# Mutating a nanobody against a cupin domain protein

The target is a cupin domain protein from Pseudomonadota: MSSNAVHRDPDAIEEEVVEVSGQHRARYQMLFSADRTKTDSLTCGIAIVRPGEPLPLHRHAHAEVYFALAGAALVTVDGKDHELAEGQAIFIPGNLEHAVHAETEARLFFAFAADSYQEVRYVYLDDD

The starting binder is a 112-residue nanobody (VHH): EVQLVESGGGLVQAGGSLRLSCVASGITISNDHMAWYRQPPGNERDWVATIIHSRTWYADSVKGRFTVSRDNAKNTLYLQMNSLEPEDTATYYCWDFTRLIWGQGTLVTVSS

Here is the predicted structure of the unmutated complex.
Amino acid sequence: MSSNAVHRDPDAIEEEVVEVSGQHRARYQMLFSADRTKTDSLTCGIAIVRPGEPLPLHRHAHAEVYFALAGAALVTVDGKDHELAEGQAIFIPGNLEHAVHAETEARLFFAFAADSYQEVRYVYLDDD
Amino acid sequence: EVQLVESGGGLVQAGGSLRLSCVASGITISNDHMAWYRQPPGNERDWVATIIHSRTWYADSVKGRFTVSRDNAKNTLYLQMNSLEPEDTATYYCWDFTRLIWGQGTLVTVSS
């Protein structure tokens, strides 16, 4: 349980890339996650979505929020496309499949009700 | 067995055209998010084009020259490549990023 405010500046946070078997899955800057910051209850970061580097279709039990900080994105949820313009937000219910694509670089704040990112189990289509 | 198989590559002179095909088997791709990538000799794979339902996006280097499309009845993704340049020489891959499946690639060589 955190007893102090934790202040983060994205300009000082290195980008992280998740790859599995040479396939790009995500690029992000982690703002708050209990394994990296002295925080709890919320895991938050900035997803960086570039043309050709989509967030592939996946699901997880935690609901998720995106807020477009810069650029615009196409967010597909449960097979339906949503245009997320700069300054807009979308709530994604838990266990609904979703993906994100951007025509130009987009930066999306994301949040989970979880202590750390490691608690969010990603399930991709064709993970057997 | 689930497969994506590209075809239509070959040797073409600069200024020419080719149409690449990516035929899916073992899955139906009509609602999948699909893309084309290319890997020039000695370089990393570069994104070329994406199609999601009826929406399409293109890398700046190919915009106006290449067109991605699909034929749901044939379970096939296409890449129409016009006004080809030597810099387009690469192995072209289709990718189903809904299912995380790559094709095996088809070589395109553009001669000057």

The site combines target strands, carrying Q23, R25, L74, T76, E83 and H101, with loops carrying P51, G52, P54, P56 and Y124. The binder meets it with its CDR loops and several framework residues. Numbering runs sequentially along each chain and follows no antibody scheme.

All structures and binding effects here are computed, not measured. Each mutant is made from and compared with the template, the best design so far. Mutations are always in the binder.

## Mutant 1

Q: Binder H33 in CDR1 touches target T76, and L100 in CDR3 touches target R25, P56 and Y124. Does changing H to L at position 33 and L to Q at position 100 improve predicted affinity?

A: No, predicted affinity drops, and the complex cannot be placed reliably. A polar amide may suit the proline and tyrosine surface poorly, but losing the histidine could also be responsible.

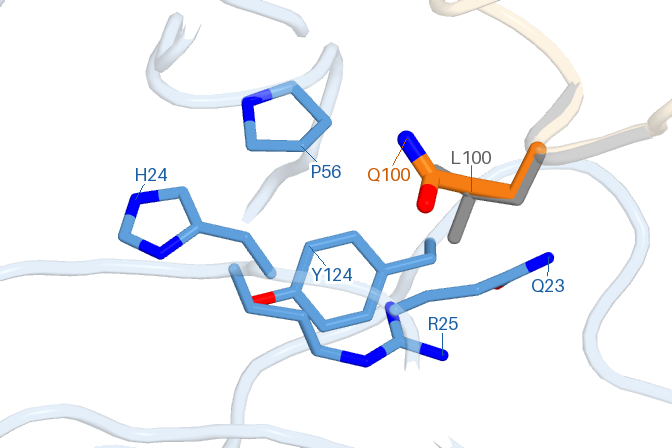
L to Q at position 100, overlaid on the template's pose near target R25, P56 and Y124, with the old side chain gray, the new one orange and target residues blue. Here and below, any dashes link polar atoms that lie close in one sampled model; some don't hold up in repeat predictions, and the text doesn't count them.

## Mutant 2

Q: Binder R55 in CDR2 forms a salt bridge with target E83, and F97 in CDR3 rests on target P54. Is binding gained or reduced with R to Y at position 55 and F to H at position 97?

A: Reduced, by prediction. The binding geometry is uncertain, and the effects of the two mutations cannot be separated.

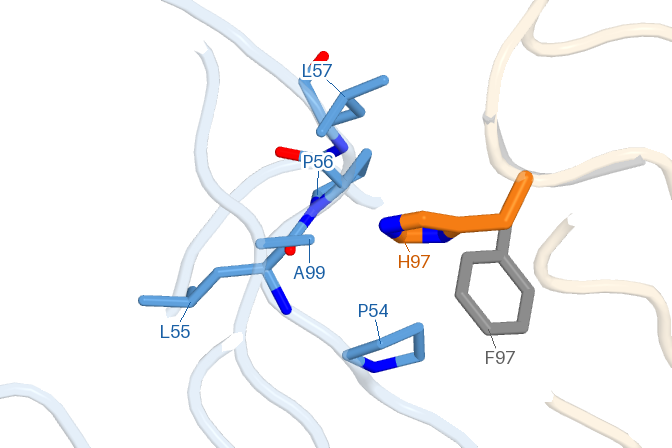
F to H at position 97, overlaid on the template's pose near target P54, P56 and L57.

## Mutant 3

Q: In CDR2, binder T50 touches target H101, while W57 covers target L74, H101 and E103. Is the mutant with T to Y at position 50 and W to K at position 57 an improvement over the template?

A: No, it is a predicted step backward, without a trustworthy pose. Lysine may replace a broad ring poorly, or tyrosine may crowd position 50.

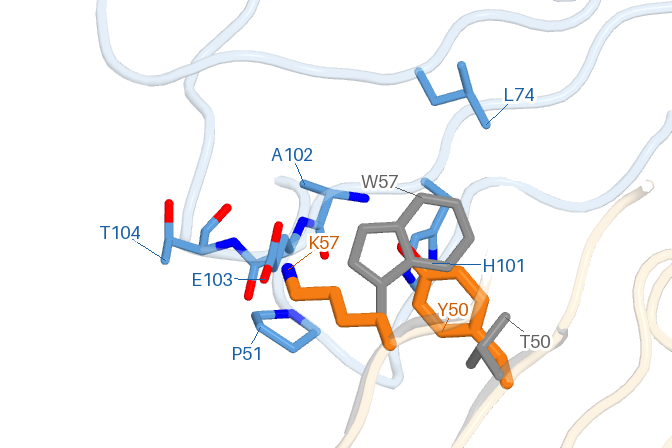
W to K at position 57 and T to Y at position 50, overlaid on the template's pose near target L74, H101 and E103.

## Mutant 4

Q: Binder W57 lies against target L74, H101 and E103, and R99 in CDR3 touches target L125. Would W to N at position 57 with R to H at position 99 bind better or worse than the template?

A: Worse, in the model, which finds no dependable arrangement. Both side chains shrink, and either could cost contact.

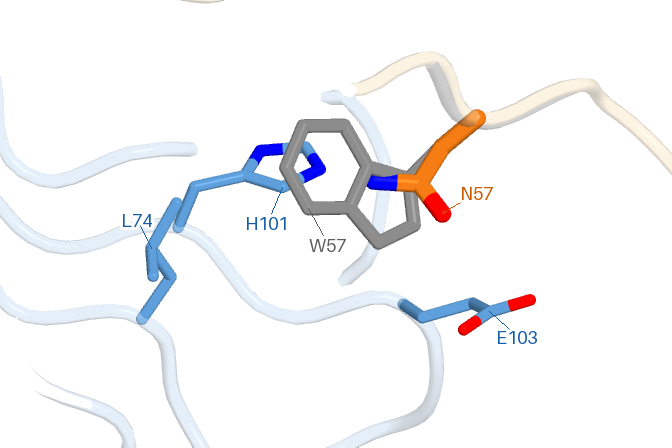
W to N at position 57, overlaid on the template's pose near target L74, H101 and E103.

## Mutant 5

Q: Binder R55 pairs with target E83. Would R to E at position 55 likely compromise the binder's hold?

A: Yes, the hold is expected to weaken, and the pose is unresolved. The mutation puts a negative charge near target E83, so repulsion is a plausible cause.

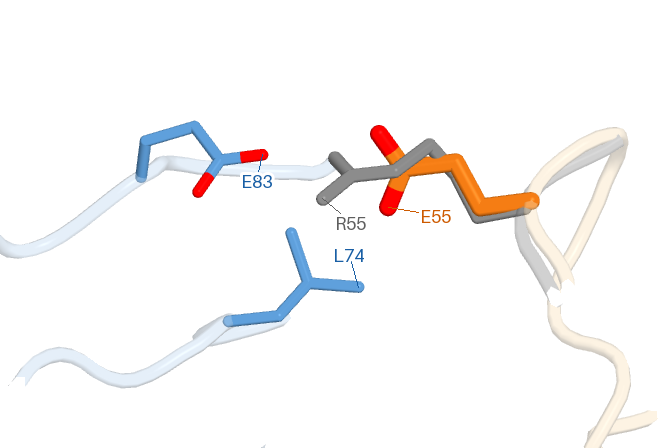
R to E at position 55, overlaid on the template's pose near target L74 and E83.

## Mutant 6

Q: Binder W57 spans target L74, H101 and E103. Which direction does binding move with W to N at position 57 alone?

A: Downward, by prediction, with no reliable placement. This mutation from mutant 4 is unfavorable by itself, probably because a small amide cannot cover the leucine and histidine as a ring does.

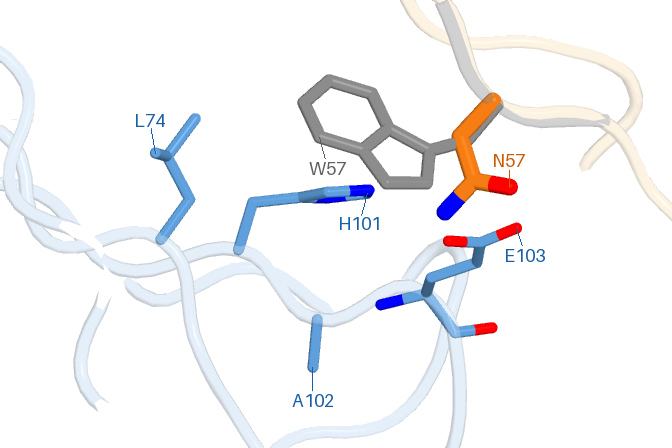
W to N at position 57, overlaid on the template's pose near target L74, H101, A102 and E103.

## Mutant 7

Q: Binder T50 touches target H101, W57 touches L74, H101 and E103, and L100 touches R25, P56 and Y124. Does predicted affinity improve with T to I at position 50, W to S at position 57 and L to E at position 100?

A: No, it falls, and the pose is doubtful. Two hydrophobic side chains become polar, which may strip away useful packing, though no single mutation can be blamed.

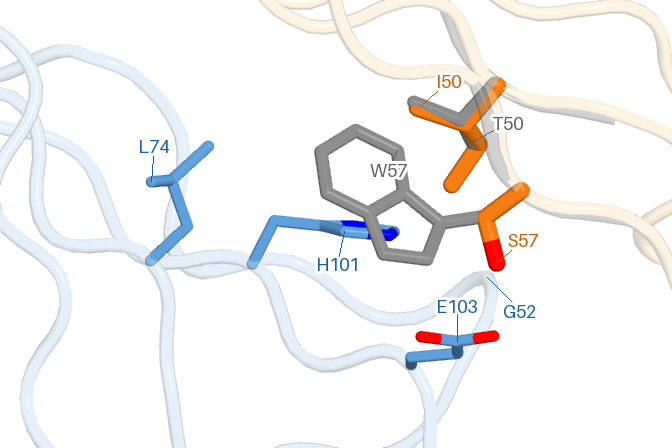
W to S at position 57 and T to I at position 50, overlaid on the template's pose near target G52, L74, H101 and E103.

## Mutant 8

Q: Binder I52 in CDR2 sits against target L74 and H101, and L100 against target R25, P56 and Y124. Is binding gained or reduced with I to M at position 52 and L to N at position 100?

A: Predicted binding is reduced, and the complex is poorly defined. Asparagine offers less nonpolar surface than leucine, but the longer, unbranched methionine may also fit badly.

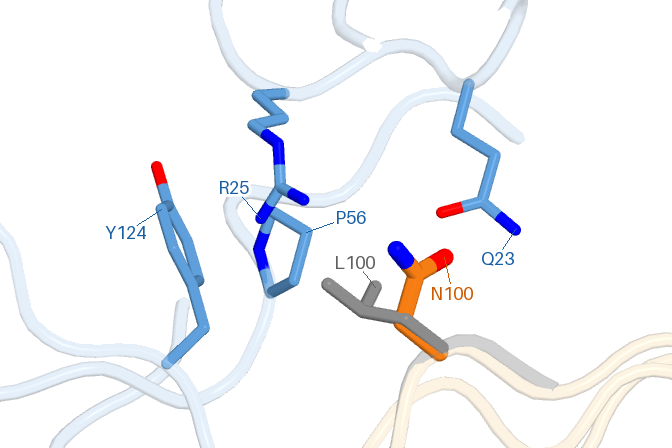
L to N at position 100, overlaid on the template's pose near target R25, P56 and Y124.

## Mutant 9

Q: Binder I52 contacts target L74 and H101. Is I to W at position 52 an improvement over the template?

A: No, it is a computed setback, with no convincing pose. Tryptophan is probably too bulky for this space.

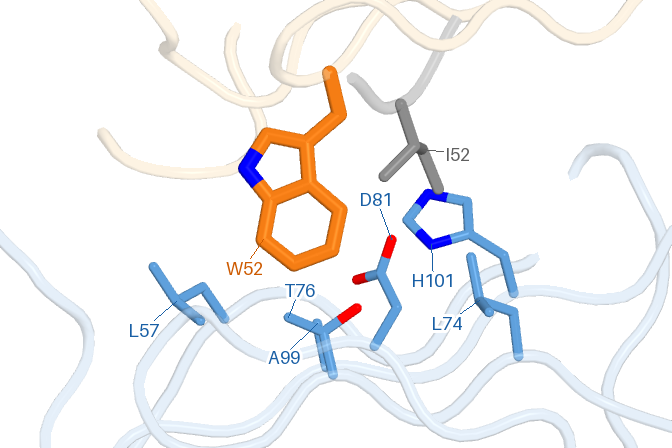
I to W at position 52, near target L74, T76, D81 and H101.

## Mutant 10

Q: Binder S54 in CDR2 has no steady target contact, while L100 meets target R25, P56 and Y124. Would S to D at position 54 with L to F at position 100 bind better or worse than the template?

A: Far better, by prediction, and this becomes the template. F100 keeps the leucine's partners and also reaches target D126, while binder R55 gains contact with target L74. The ring plausibly covers the proline and tyrosine more fully. D54 makes no steady contact, but it could influence its loop, so the credit stays with the pair.

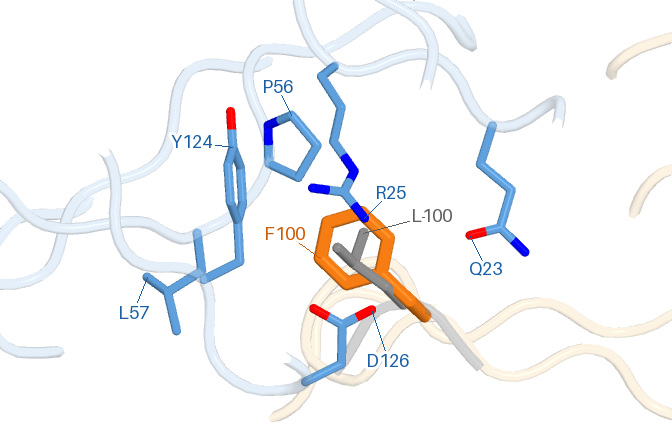
L to F at position 100, near target R25, P56, Y124 and D126.

## Mutant 11

Q: Binder T50 now only grazes target H101. Would T to E at position 50 likely compromise the hold?

A: Yes, the modelled hold is far weaker, and the pose is unreliable. So light a contact does not explain the loss. There may be little room or water here for a longer, charged side chain.

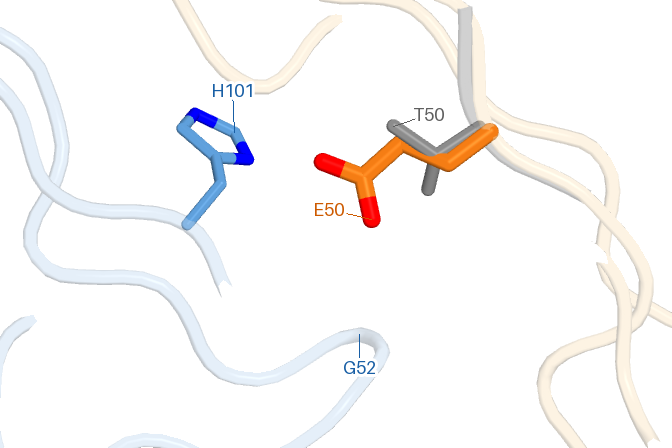
T to E at position 50, near target G52 and H101.

## Mutant 12

Q: Binder W57 now touches target L74, H101, A102 and E103. Which direction does binding move with W to F at position 57?

A: Upward, in the model, and the template takes on F57, which keeps all those partners. Elsewhere, binder H53 meets target D81, binder Y58 forms a backbone hydrogen bond with target E103, and binder W102 hydrogen-bonds to target Q23. The smaller ring may let the binder settle closer while preserving the packing.

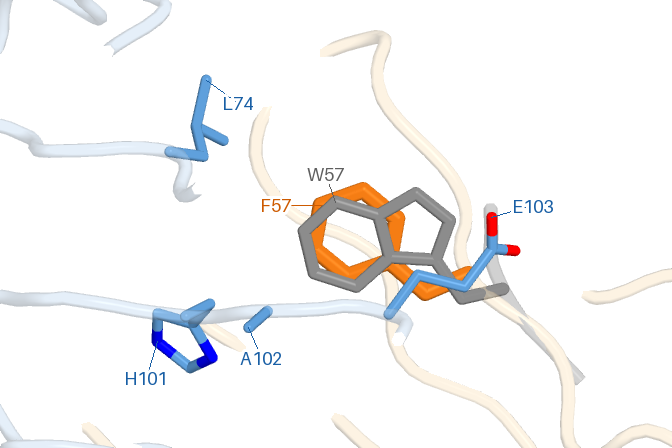
W to F at position 57, near target L74, H101, A102 and E103.

## Mutant 13

Q: Binder I52 still rests on target L74 and H101. Does I to V at position 52 improve predicted affinity?

A: Yes, predicted affinity improves, and V52 joins the template. Its partners are unchanged, so the contacts alone do not explain the gain. Together with the tryptophan result, it suggests a tight space suited to a compact side chain.

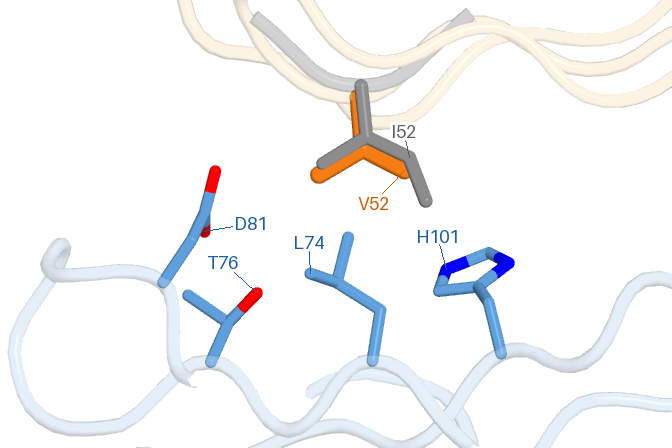
I to V at position 52, near target L74, T76, D81 and H101.

## Mutant 14

Q: Binder F100 lies against target R25, P56, Y124 and D126. Is binding gained or reduced with F to H at position 100?

A: Reduced, by prediction. H100 keeps target P56 and D126 and picks up Q23, but loses R25 and Y124. Binder W102 also loses its packing and hydrogen bond with target Q23. The smaller, more polar ring seems unable to span the patch.

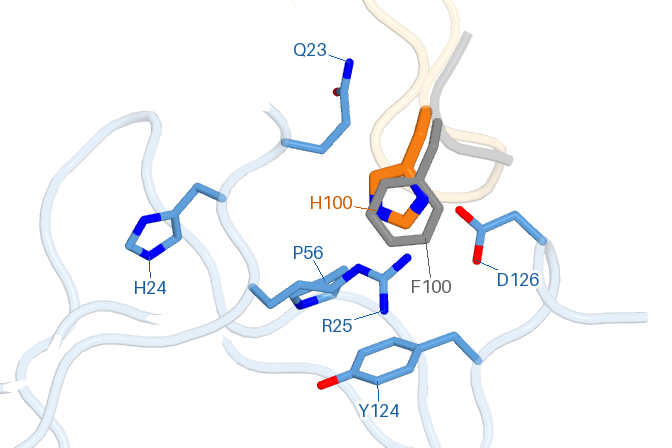
F to H at position 100, near target Q23, R25, P56, Y124 and D126.

## Mutant 15

Q: Binder R55 touches target L74 and pairs with E83, Y58 in CDR2 has a backbone hydrogen bond with E103, and R99 brushes L125 and D126. Do R to I at position 55, Y to E at position 58 and R to P at position 99 improve on the template?

A: No, they are a large predicted step backward, and the geometry is uncertain. Removing two positive charges and adding a negative one may be costly near these acidic target residues, and proline may distort CDR3. No cause is isolated.

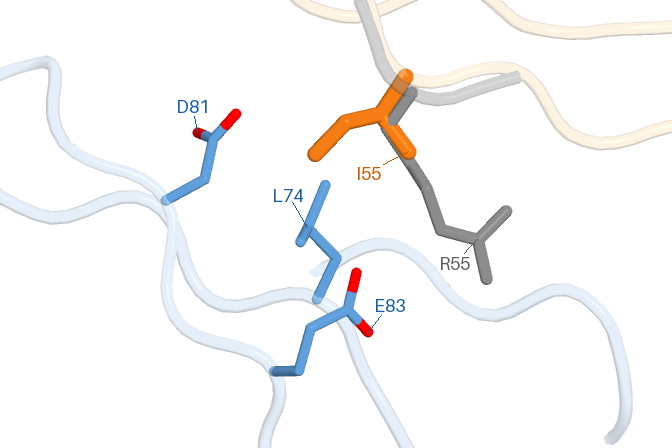
R to I at position 55, overlaid on the template's pose near target L74, D81 and E83.

## Mutant 16

Q: Binder I29 in CDR1 has no steady target contact, R55 touches target L74 and pairs with E83, and F97 touches P54 and H101. Would I to L at position 29, R to F at position 55 and F to N at position 97 bind better or worse than the template?

A: Better, as modelled, and all three enter the template. F55 lies against target L74, D81 and E83, N97 only skims P54, P56 and H101, and L29 has no steady contact. Binder F57 loses target A102, and binder W102 loses its packing against Q23. The salt bridge appears dispensable in this combination, perhaps because ring packing replaces it, but no mutation can be credited alone.

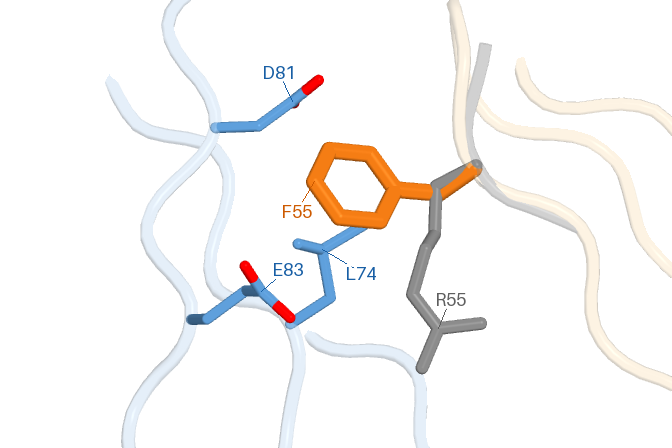
R to F at position 55, near target L74, D81 and E83.

## Mutant 17

Q: Binder F100 covers target R25, P56, Y124 and D126. Would F to V at position 100 likely compromise the hold?

A: Yes, the hold is expected to loosen. V100 touches target Q23 and D126 but loses R25, P56 and Y124. Being hydrophobic is apparently not enough here without the size to span the patch.

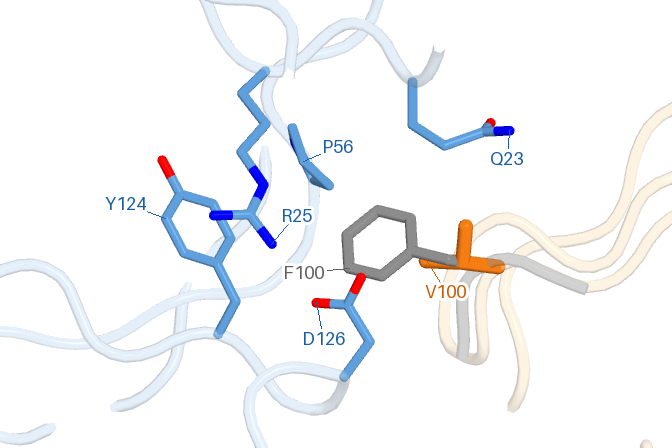
F to V at position 100, near target Q23, R25, P56, Y124 and D126.

## Mutant 18

Q: Binder F57 sits against target L74, H101 and E103. Which direction does binding move with F to Y at position 57?

A: Sharply downward, by prediction, with no dependable pose. Tyrosine adds only a hydroxyl, which may clash or be buried without a partner. Since tryptophan is accommodated, the position and polarity of that group probably matter more than overall bulk.

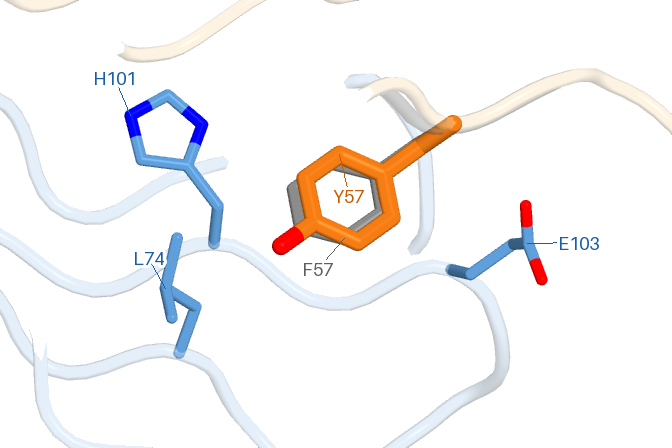
F to Y at position 57, overlaid on the template's pose near target L74, H101 and E103.

## The final design

The best design overall is mutant 16: EVQLVESGGGLVQAGGSLRLSCVASGITLSNDHMAWYRQPPGNERDWVATIVHDFTFYADSVKGRFTVSRDNAKNTLYLQMNSLEPEDTATYYCWDNTRFIWGQGTLVTVSS

It differs from the start by carrying L29, V52, D54, F55, F57, N97 and F100. It is predicted to bind far better, and its modelled interface is confident.

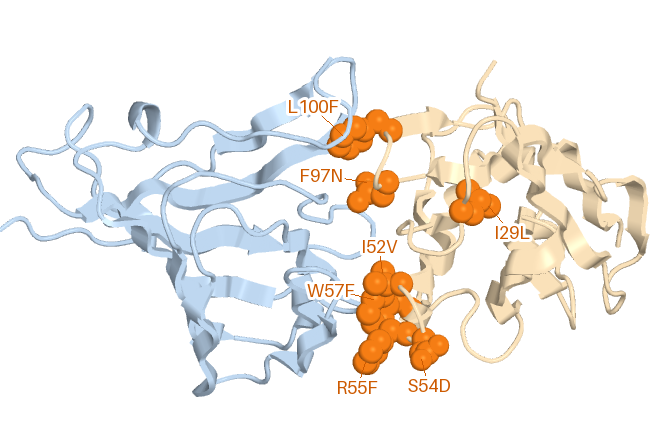
The whole final complex, with the target pale blue, the binder pale orange and side chains that differ from the start as orange spheres.

## What the predictions favor against this target

Nonpolar packing on two patches carries the modelled interface. Around target L74 and H101, the predictions favor a compact valine at binder position 52 and phenylalanine at 57. Phenylalanine at 55 extends this cover to target D81 and E83, though it succeeds only as part of a combination. On target R25, P56, Y124 and D126, they favor a large hydrophobic ring at binder position 100, where phenylalanine beats both histidine and valine.

Polar contacts surround these patches. Binder H33 hydrogen-bonds to target H101, H53 to D81, Y37 to the backbone of G52, and W102 to Q23. Binder Y58 has a backbone hydrogen bond with target E103, which also forms a salt bridge with binder K63. In further packing, binder W47 rests on target P51 and G52, and W95 on Q23. None of these binder residues is mutated alone, so their individual worth is unknown.

The predictions argue against glutamate at binder positions 50 and 55, tryptophan at 52, asparagine or tyrosine at 57, and shrinking the phenylalanine at 100.